# Fitting a minibinder to a Nostoc HEAT repeat protein

A tyrosine sits in the loop at the N-terminus of our target, a HEAT repeat domain-containing protein from an unclassified Nostoc, offering both an aromatic ring and a hydroxyl group. The site continues across helices that mix hydrophobic side chains with polar and charged ones.

Target sequence: MEYSDENLFLQGIRHVQMEPVWGGLEDTAAHLRGICALGLVRMNYSDVMNELADLLTDPKPEARVAAAKAIAYTGNPQGVPLLRLKTRIGDQAPQVISECFSALLQLAPTDSLAIVAGFLFDPKEQICELAALTLGESRLEEAFDLLRNCWEQTRNVELRRTLLLAIGMLRQDKAIDFLISLVAQGKDIDAKDAVAALAIYREDRELWQRVDQASKKRANQ

The 94-residue starting binder: MSLMEKLALAFLKFLAELFGDNEDLKDYIEDNIDALLEKIEEKRDDFVENNGLDSDDEDDFSDDQKEELLKILFELLAEFIKEIKEKFGIFKFF

The two are predicted to dock like this:
């Protein structure tokens, strides 16, 4: 066996360590496998995408999250079909789906915007919320119109609140203007949720003066 | 320095790099590296004794023996990662 950093990571990405727990055995090496996956990406291992595809189906959610992150770090567009398939199959761990959305937007932002935005209309509310938050975190210019369009169509109060939070996360002038307009002129619940979405800007004194002014304008009506 | 120790150091350097802006984690790794290397050497010596090996030159080990040594190394590294997870709760990449 050749001893090298590459071989270390190749062996480690598949290492399983079973420890006794109530009701059976538990694998405690998931984070080790994830770290080794990132090591293989750092080394430009030639077959890394095959290893990451396998890791994306790992029994442990920590390893599956690491696989999605590692796929994004490859910068390789061949990762897009793998991540897309994973989002379609689903996962019991919501953090895995969230990471897949993030990885898709990182690898192929133009093509993946429509893919992730489609999940804003998923029958499962949790998936809708993950898609909204991931679009907000991406700060992609085109995400504002997608989030606002969904917000205008849905009657689900919890999803509407999450969509406004996501709009605020974009840190775009048009997103901030939209939220401030809701504070001044929106329905009571939308104004409240818009103030909450703008809270991340509380230390921006000029912006927060605009929020205060919009709130006062509302109260004087 | 044995090959096991060289590989452990390579792994720990990579781990510190992954969490490079966390000074407390980097200090923890640095404060515990000698103790971890001592454990690695102890387990390596146990492996040589338990398998009745005439030489502790790793070039003389079979491919199966080398693979078993790597497994022992990963068991120790997984325990160390678990300690880090419990102490810091920080796995930025997870």
């Amino acid at each position: 066996m050749e001893y090298s950093d590459e071989n270390l990571f190749l062996q480690g990405i598949r290492h399983v360590q079973m420890e006794p727990v109530w009701g059976g055995l538990e694998d405690t090496a998931a984070h080790l496998r994830g770290i080794c996956a990132l090591g293989l990406v750092r080394m430009n291992y030639s077959d890394v995408m095959n290893e990451l595809a396998d890791l994306l189906t790992d029994p442990k959610p920590e390893a599956r999250v690491a696989a999605a992150k590692a796929i994004a770090y490859t910068g390789n567009p061949q990762g897009v079909p793998l991540l897309r398939l994973k989002t379609r199959i689903g996962d019991q761990a919501p953090q895995v789906i969230s990471e897949c959305f993030s990885a898709l937007l990182q690898l192929a932002p133009t093509d993946s915007l429509a893919i992730v935005a489609g999940f804003l209309f998923d029958p499962k509310e949790q998936i809708c919320e993950l898609a909204a938050l991931t679009l907000g975190e991406s700060r992609l210019e085109e995400a504002f119109d997608l989030l606002r369009n969904c917000w205008e169509q849905t009657r689900n109060v919890e999803l509407r609140r999450t969509l406004l939070l996501a709009i605020g996360m974009l840190r775009q002038d048009k997103a901030i203007d939209f939220l401030i307009s809701l504070v001044a002129q929106g329905k009571d619940i939308d104004a409240k949720d818009a103030v909450a979405a703008l809270a991340i800007y509380r230390e921006d004194r000029e912006l927060w003066q605009r929020v205060d002014q919009a709130s006062k304008k509302r109260a004087n009506q | 320095m044995s090959l096991m120790e060289k590989l452990a150091l390579a792994f720990l350097k990579f781990l510190a790099e992954l969490f490079g802006d966390n000074e407390d984690l980097k200090d923890y790794i640095e404060d515990n590296i000698d103790a971890l290397l001592e454990k690695i050497e102890e387990k390596r010596d146990d492996f040589v004794e338990n398998n009745g090996l005439d030489s502790d030159d790793e070039d003389d080990f079979s491919d199966d023996q080398k693979e078993e040594l790597l497994k022992i190394l990963f068991e120790l590294l997984a325990e160390f990662i678990k300690e880090i997870k419990e102490k810091f709760g920080i796995f930025k990449f997870f």

None of these binders has been made or tested; their structures and binding effects are all predictions. Each candidate carries replacements in the best binder so far, called the reference. Replacements arrive in groups, so explanations of their individual effects are inferences.

## Around the target's N-terminal loop

The first candidate combines K66I and E75L in binder helix 3. Our model estimates that binding stays about the same. Ile66 lies against target Tyr3 and Leu75 against target Gln17, as their predecessors do, suggesting that neither contact needs a charge. The starting design remains the reference.

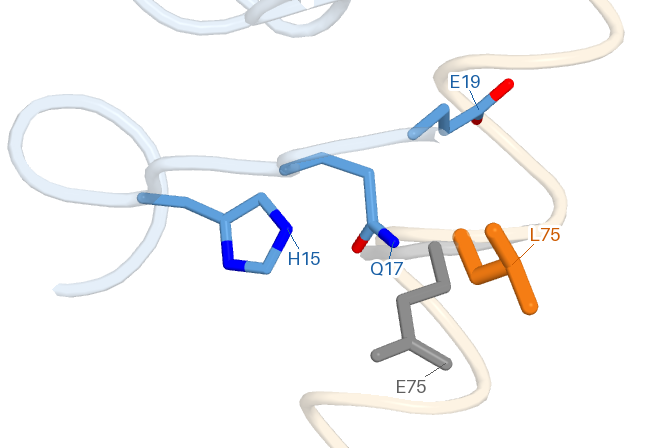
E75L near target His15, Gln17 and Glu19, with the old side chain gray, the new one orange and target residues blue. Only one of the repeated predictions is pictured each time, with dashes for its possible hydrogen bonds; the text follows the consensus of the predictions, so the two can differ.

Next come L3P in helix 1 and D59E in a loop. By the model's reckoning, this is a stronger binder than the reference. Pro3 keeps the leucine's contact with target Tyr3, while neither acid at position 59 steadily touches the target. Elsewhere, binder Leu7 gains target Ser4, binder Phe11 gains target Leu8, and target Tyr3 trades binder Leu70 for Glu58. Proline often suits a helix's first turn and may help seat this one. Both replacements carry forward.

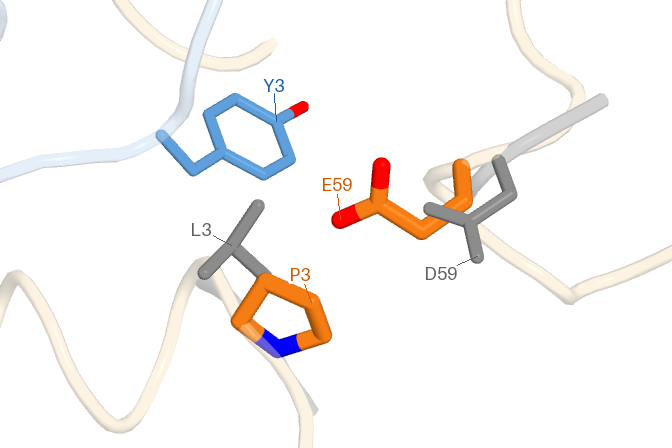
L3P and D59E, shown with target Tyr3.

For L7Y, K71Q and I81L together, predicted affinity is about level. In helix 1, Tyr7 keeps the leucine's partners and adds a hydrogen bond to target Asn7. In helix 3, Gln71 hydrogen-bonds to target His15 and Leu81 additionally reaches target His31. Packing lost elsewhere, against target Met1, Tyr3 and Leu8, may offset these additions. The reference stands.

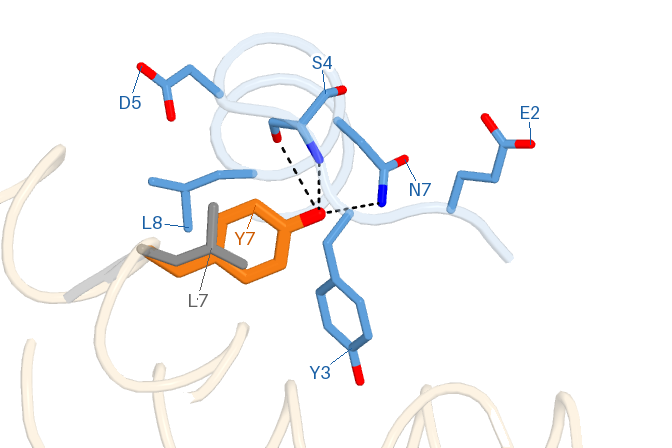
L7Y among target Glu2, Tyr3, Ser4, Asp5, Asn7 and Leu8.

Now take L7V, E17P and L73M. Our model estimates that they diminish binding sharply, and they are dropped. Val7 loses target Ser4, and Met73, like the leucine, only grazes target Leu8. Pro17 still touches target Arg42 but cannot form the glutamate's salt bridge. Proline this far into helix 1 also interrupts backbone hydrogen bonding, making it the likeliest cause.

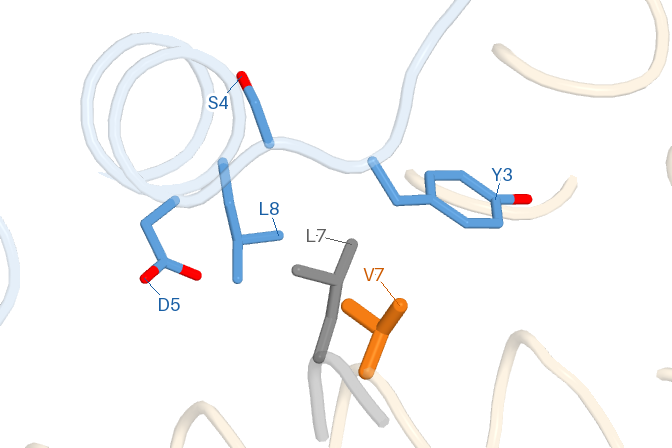
L7V beside target Tyr3, Ser4, Asp5 and Leu8.

## Along the binder's third helix

The candidate with L73F and K85R is, by the model's reckoning, a weaker binder than the reference. Phe73 now rests against target Leu8 and Arg85 against target His31, where the old side chains scarcely reach. Further contacts appear elsewhere, so the contacts do not explain the decline. Neither replacement is kept.

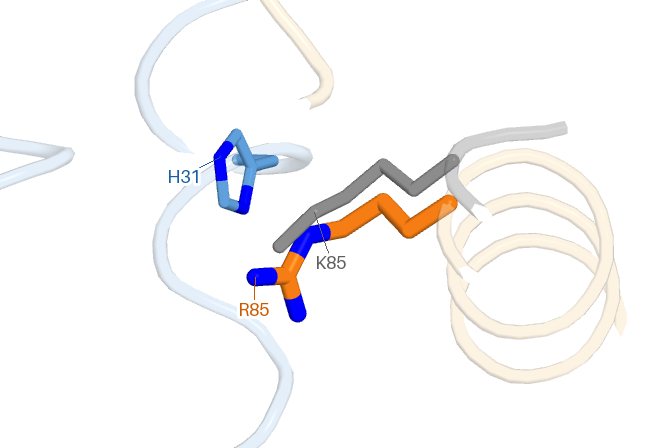
K85R beside target His31.

Combining K66N, L69M and K85S gives a predicted loss of affinity. Asn66 exchanges the lysine's hydrogen bond to the backbone of target Met1 for one to target Tyr3. Met69 and Ser85 remain marginal to the interface. Binder Glu58 and Asp63 lose packing against the target's N-terminal loop, which may contribute. The reference is unchanged.

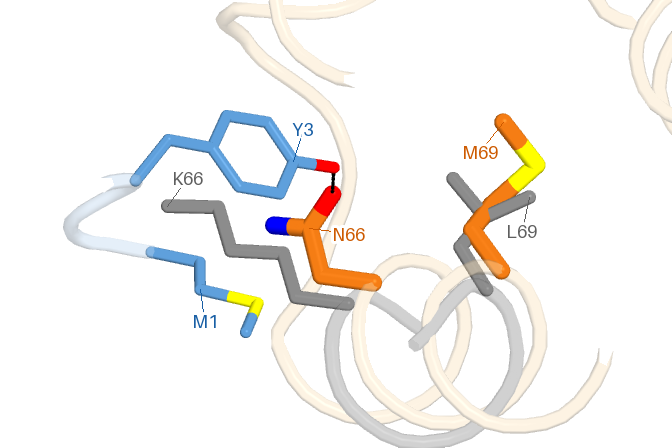
K66N and L69M with target Met1 and Tyr3.

With L7R and F74Y, our model estimates that binding falls steeply. Arg7 retains target Tyr3 but loses Ser4 and Leu8, putting a charge where leucine supplies hydrophobic contact. Tyr74 keeps the phenylalanine's partners, target Leu8, Gln11, Gly12, His15 and Leu32, and hydrogen-bonds to the backbone of Leu8 and Gly12. Those bonds may not repay the cost of burying a hydroxyl, and hydrogen bonds to target Met1 also disappear. Either replacement could be responsible, and both are discarded.

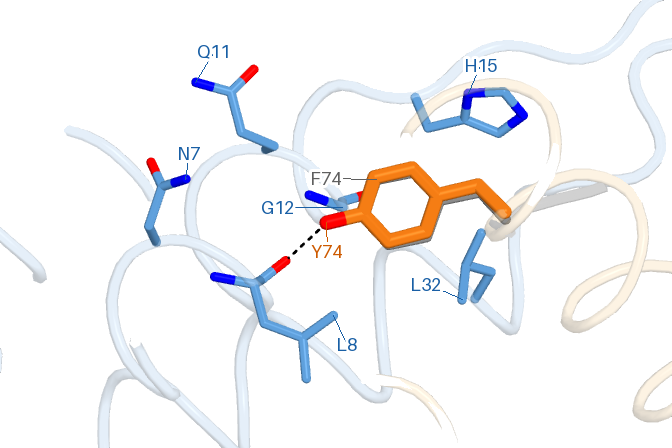
F74Y among target Asn7, Leu8, Gln11, Gly12, His15 and Leu32.

The K66F and E67I candidate is, by the model's reckoning, about as good a binder as the reference, which stays. Phe66 touches target Met1 and Tyr3 without the lysine's hydrogen bond, while Ile67 gives up the glutamate's contact with Met1. These particular links to the target's terminus appear dispensable.

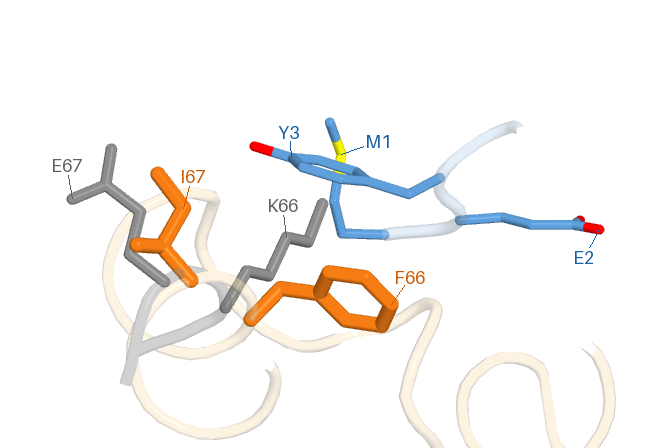
K66F and E67I near target Met1, Glu2 and Tyr3.

## The binder's loops and first helix

Two loop replacements, E58I and F91N, leave predicted affinity near parity. Ile58 preserves the contact with target Tyr3. Asn91 loses the phenylalanine's contacts with target His31 and Ile35, but binder Phe93 now meets His31 and the backbone of binder Phe94 hydrogen-bonds to target Lys69. The tail may be compensating. The reference stands.

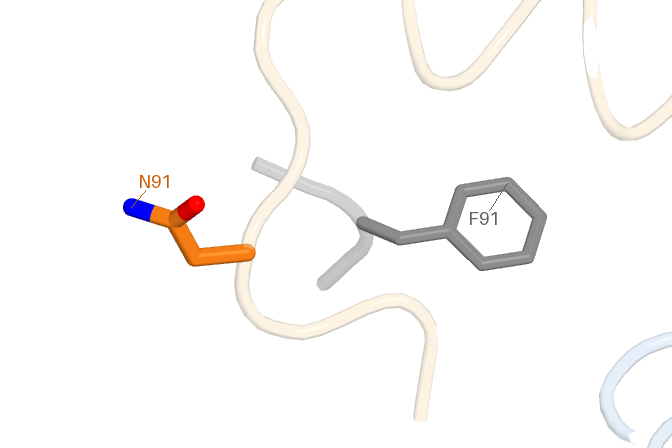
F91N, with the old binder laid onto the new pose and no target residue close enough to draw.

For L7A, L15M and K66D, our model estimates little change in binding, and none is adopted. Ala7 still reaches target Tyr3 and Leu8, though not Ser4, and Met15 takes over the contact with target Ile35. Asp66 loses the hydrogen bond to target Met1 but bonds through its backbone to Tyr3. That alanine is tolerated argues against small size alone explaining the result with Val7.

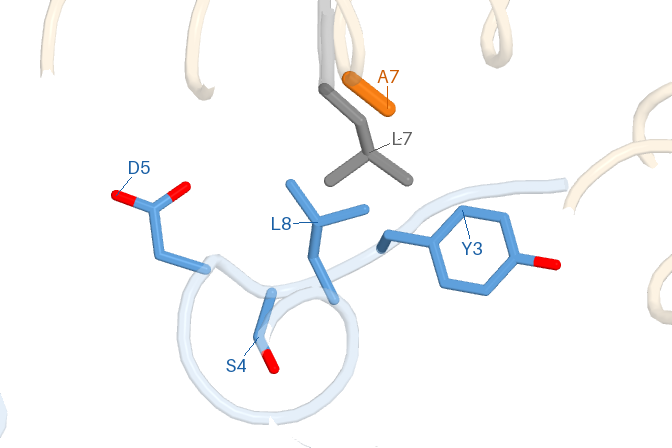
L7A beside target Tyr3, Ser4, Asp5 and Leu8.

Pairing L7M with E58F makes, by the model's reckoning, a weaker binder. Met7 loses target Ser4, but so does the tolerated alanine. Phe58 keeps the contact with target Tyr3, which loses binder Pro3 and gains binder Leu70. The new ring may disturb this corner, although the methionine cannot be excluded. The reference stays.

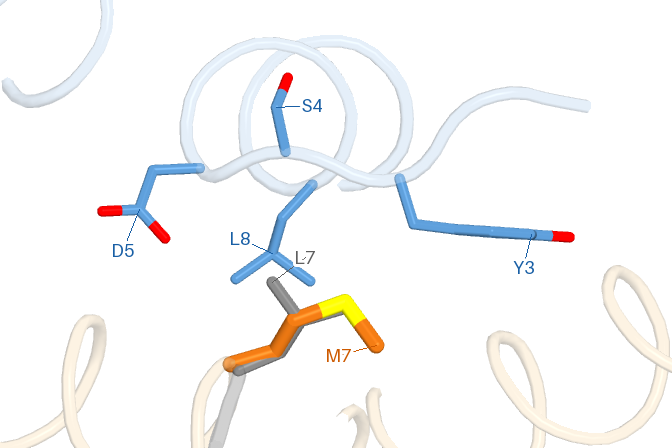
L7M beside target Tyr3, Ser4, Asp5 and Leu8.

## The target's helical face and its edges

Together, A10R, L70I and F74L bring a predicted gain in affinity. In helix 1, Ala10 hardly reaches target Asp5, whereas Arg10 forms a salt bridge with it and hydrogen-bonds to the backbone of target Tyr3. In helix 3, Ile70 keeps target Gln11 and trades Met1 for Leu8, while Leu74 retains all the phenylalanine's partners without an aromatic ring. The new charge pair is an appealing explanation, but a better hydrophobic fit could also contribute. All three replacements enter the reference.

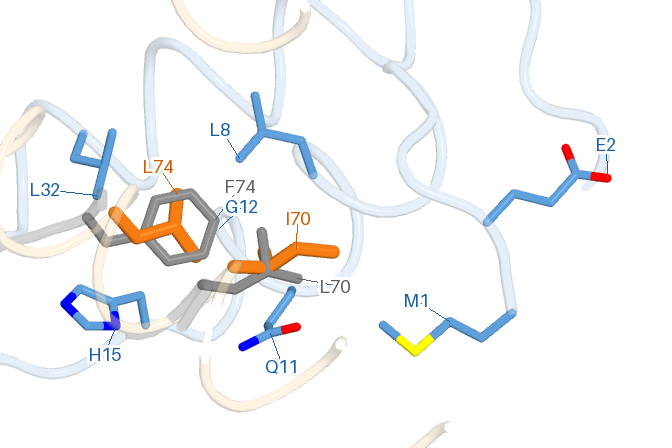
F74L and L70I with target Met1, Glu2, Leu8, Gln11, Gly12, His15 and Leu32.

Next are F14N, E17Q and I81L, which our model estimates diminish binding. Binder Phe14 spans target Phe9, Ile35, Leu38, Gly39 and Arg42; the small, polar Asn14 only brushes Phe9 and Arg42. Gln17 reduces the salt bridge with target Arg42 to a hydrogen bond. Leu81 keeps target Leu32 and Ile35 and also appears in an earlier neutral candidate, so suspicion falls on the helix 1 pair. None is retained.

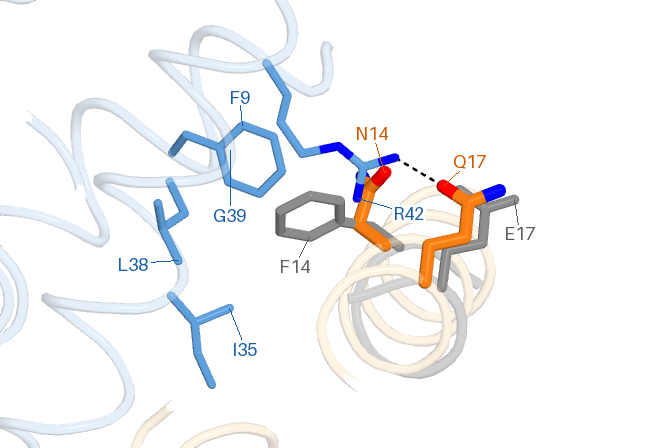
F14N and E17Q with target Phe9, Ile35, Leu38, Gly39 and Arg42.

By the model's reckoning, the F47Y and F91M candidate binds about as well as the reference. Position 47, in helix 2, has no lasting target contact with either side chain. Met91 preserves the contact with target His31, again suggesting that a ring is optional here. The reference holds.

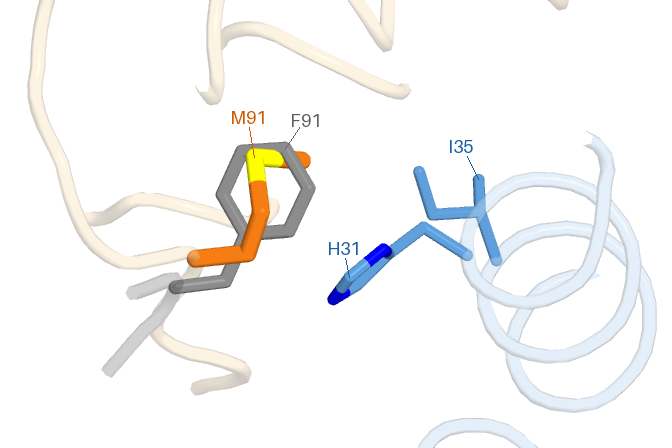
F91M near target His31 and Ile35.

With K71N and K82N in helix 3, predicted affinity is about level. Asn71 turns a glancing contact with target His15 into a hydrogen bond. Asn82 exchanges a salt bridge to target Glu19 for a hydrogen bond to the backbone of target Thr28. These polar trades may balance, and neither carries forward.

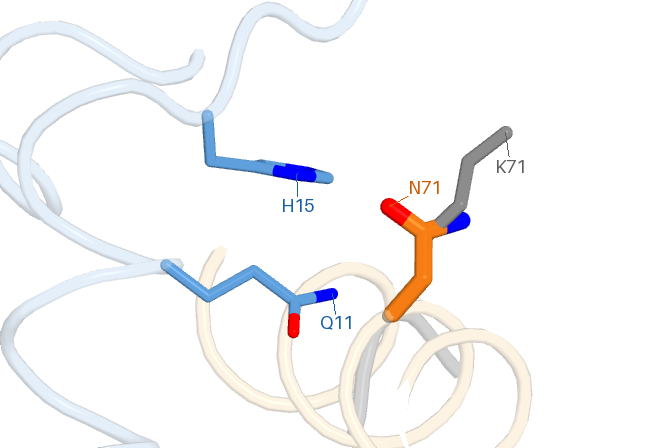
K71N near target Gln11 and His15.

## The whole interface

The best design overall carries L3P, A10R, D59E, L70I and F74L. It is predicted to bind better than the start, and its interface is modelled with confidence.

Final sequence: MSPMEKLALRFLKFLAELFGDNEDLKDYIEDNIDALLEKIEEKRDDFVENNGLDSDDEEDFSDDQKEELIKILLELLAEFIKEIKEKFGIFKFF

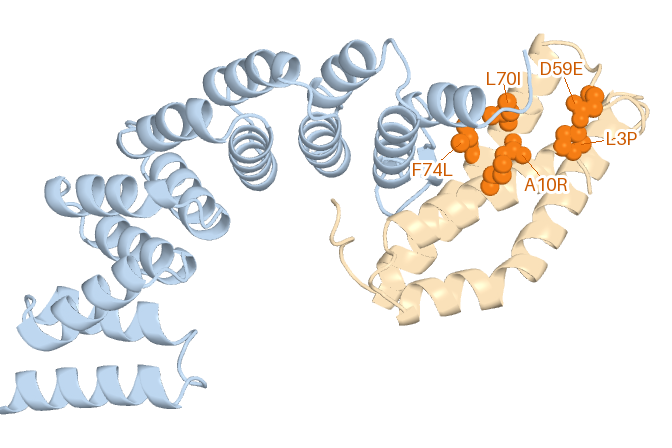
The final complex, with the target pale blue, the binder pale orange and side chains that differ from the start as orange spheres.

The predictions favor a hydrophobic face covering target Leu8, Phe9, Leu32, Ile35 and Leu38. Binder Phe11, Phe14, Leu15 and Leu18 supply it from helix 1, the aliphatic Ile70, Leu74 and Ile81 from helix 3, and Phe94 from the tail, though several of these are never varied. Around that face, they favor complementary charges: binder Arg10 for target Asp5 and binder Glu17 for target Arg42. Target Tyr3 is well accommodated by binder Pro3, Leu7 and Glu58, while binder positions 66, 71 and 91 accept varied chemistry.

The cautions all come from grouped replacements. In the binder, the predictions disfavor a small polar residue at 14, loss of the acid at 17 (especially to proline), and arginine at 7 together with tyrosine at 74. Candidates that replace Lys85, or pair Met7 with Phe58, also fare worse for less certain reasons. Extra contacts alone do not reliably improve predicted binding.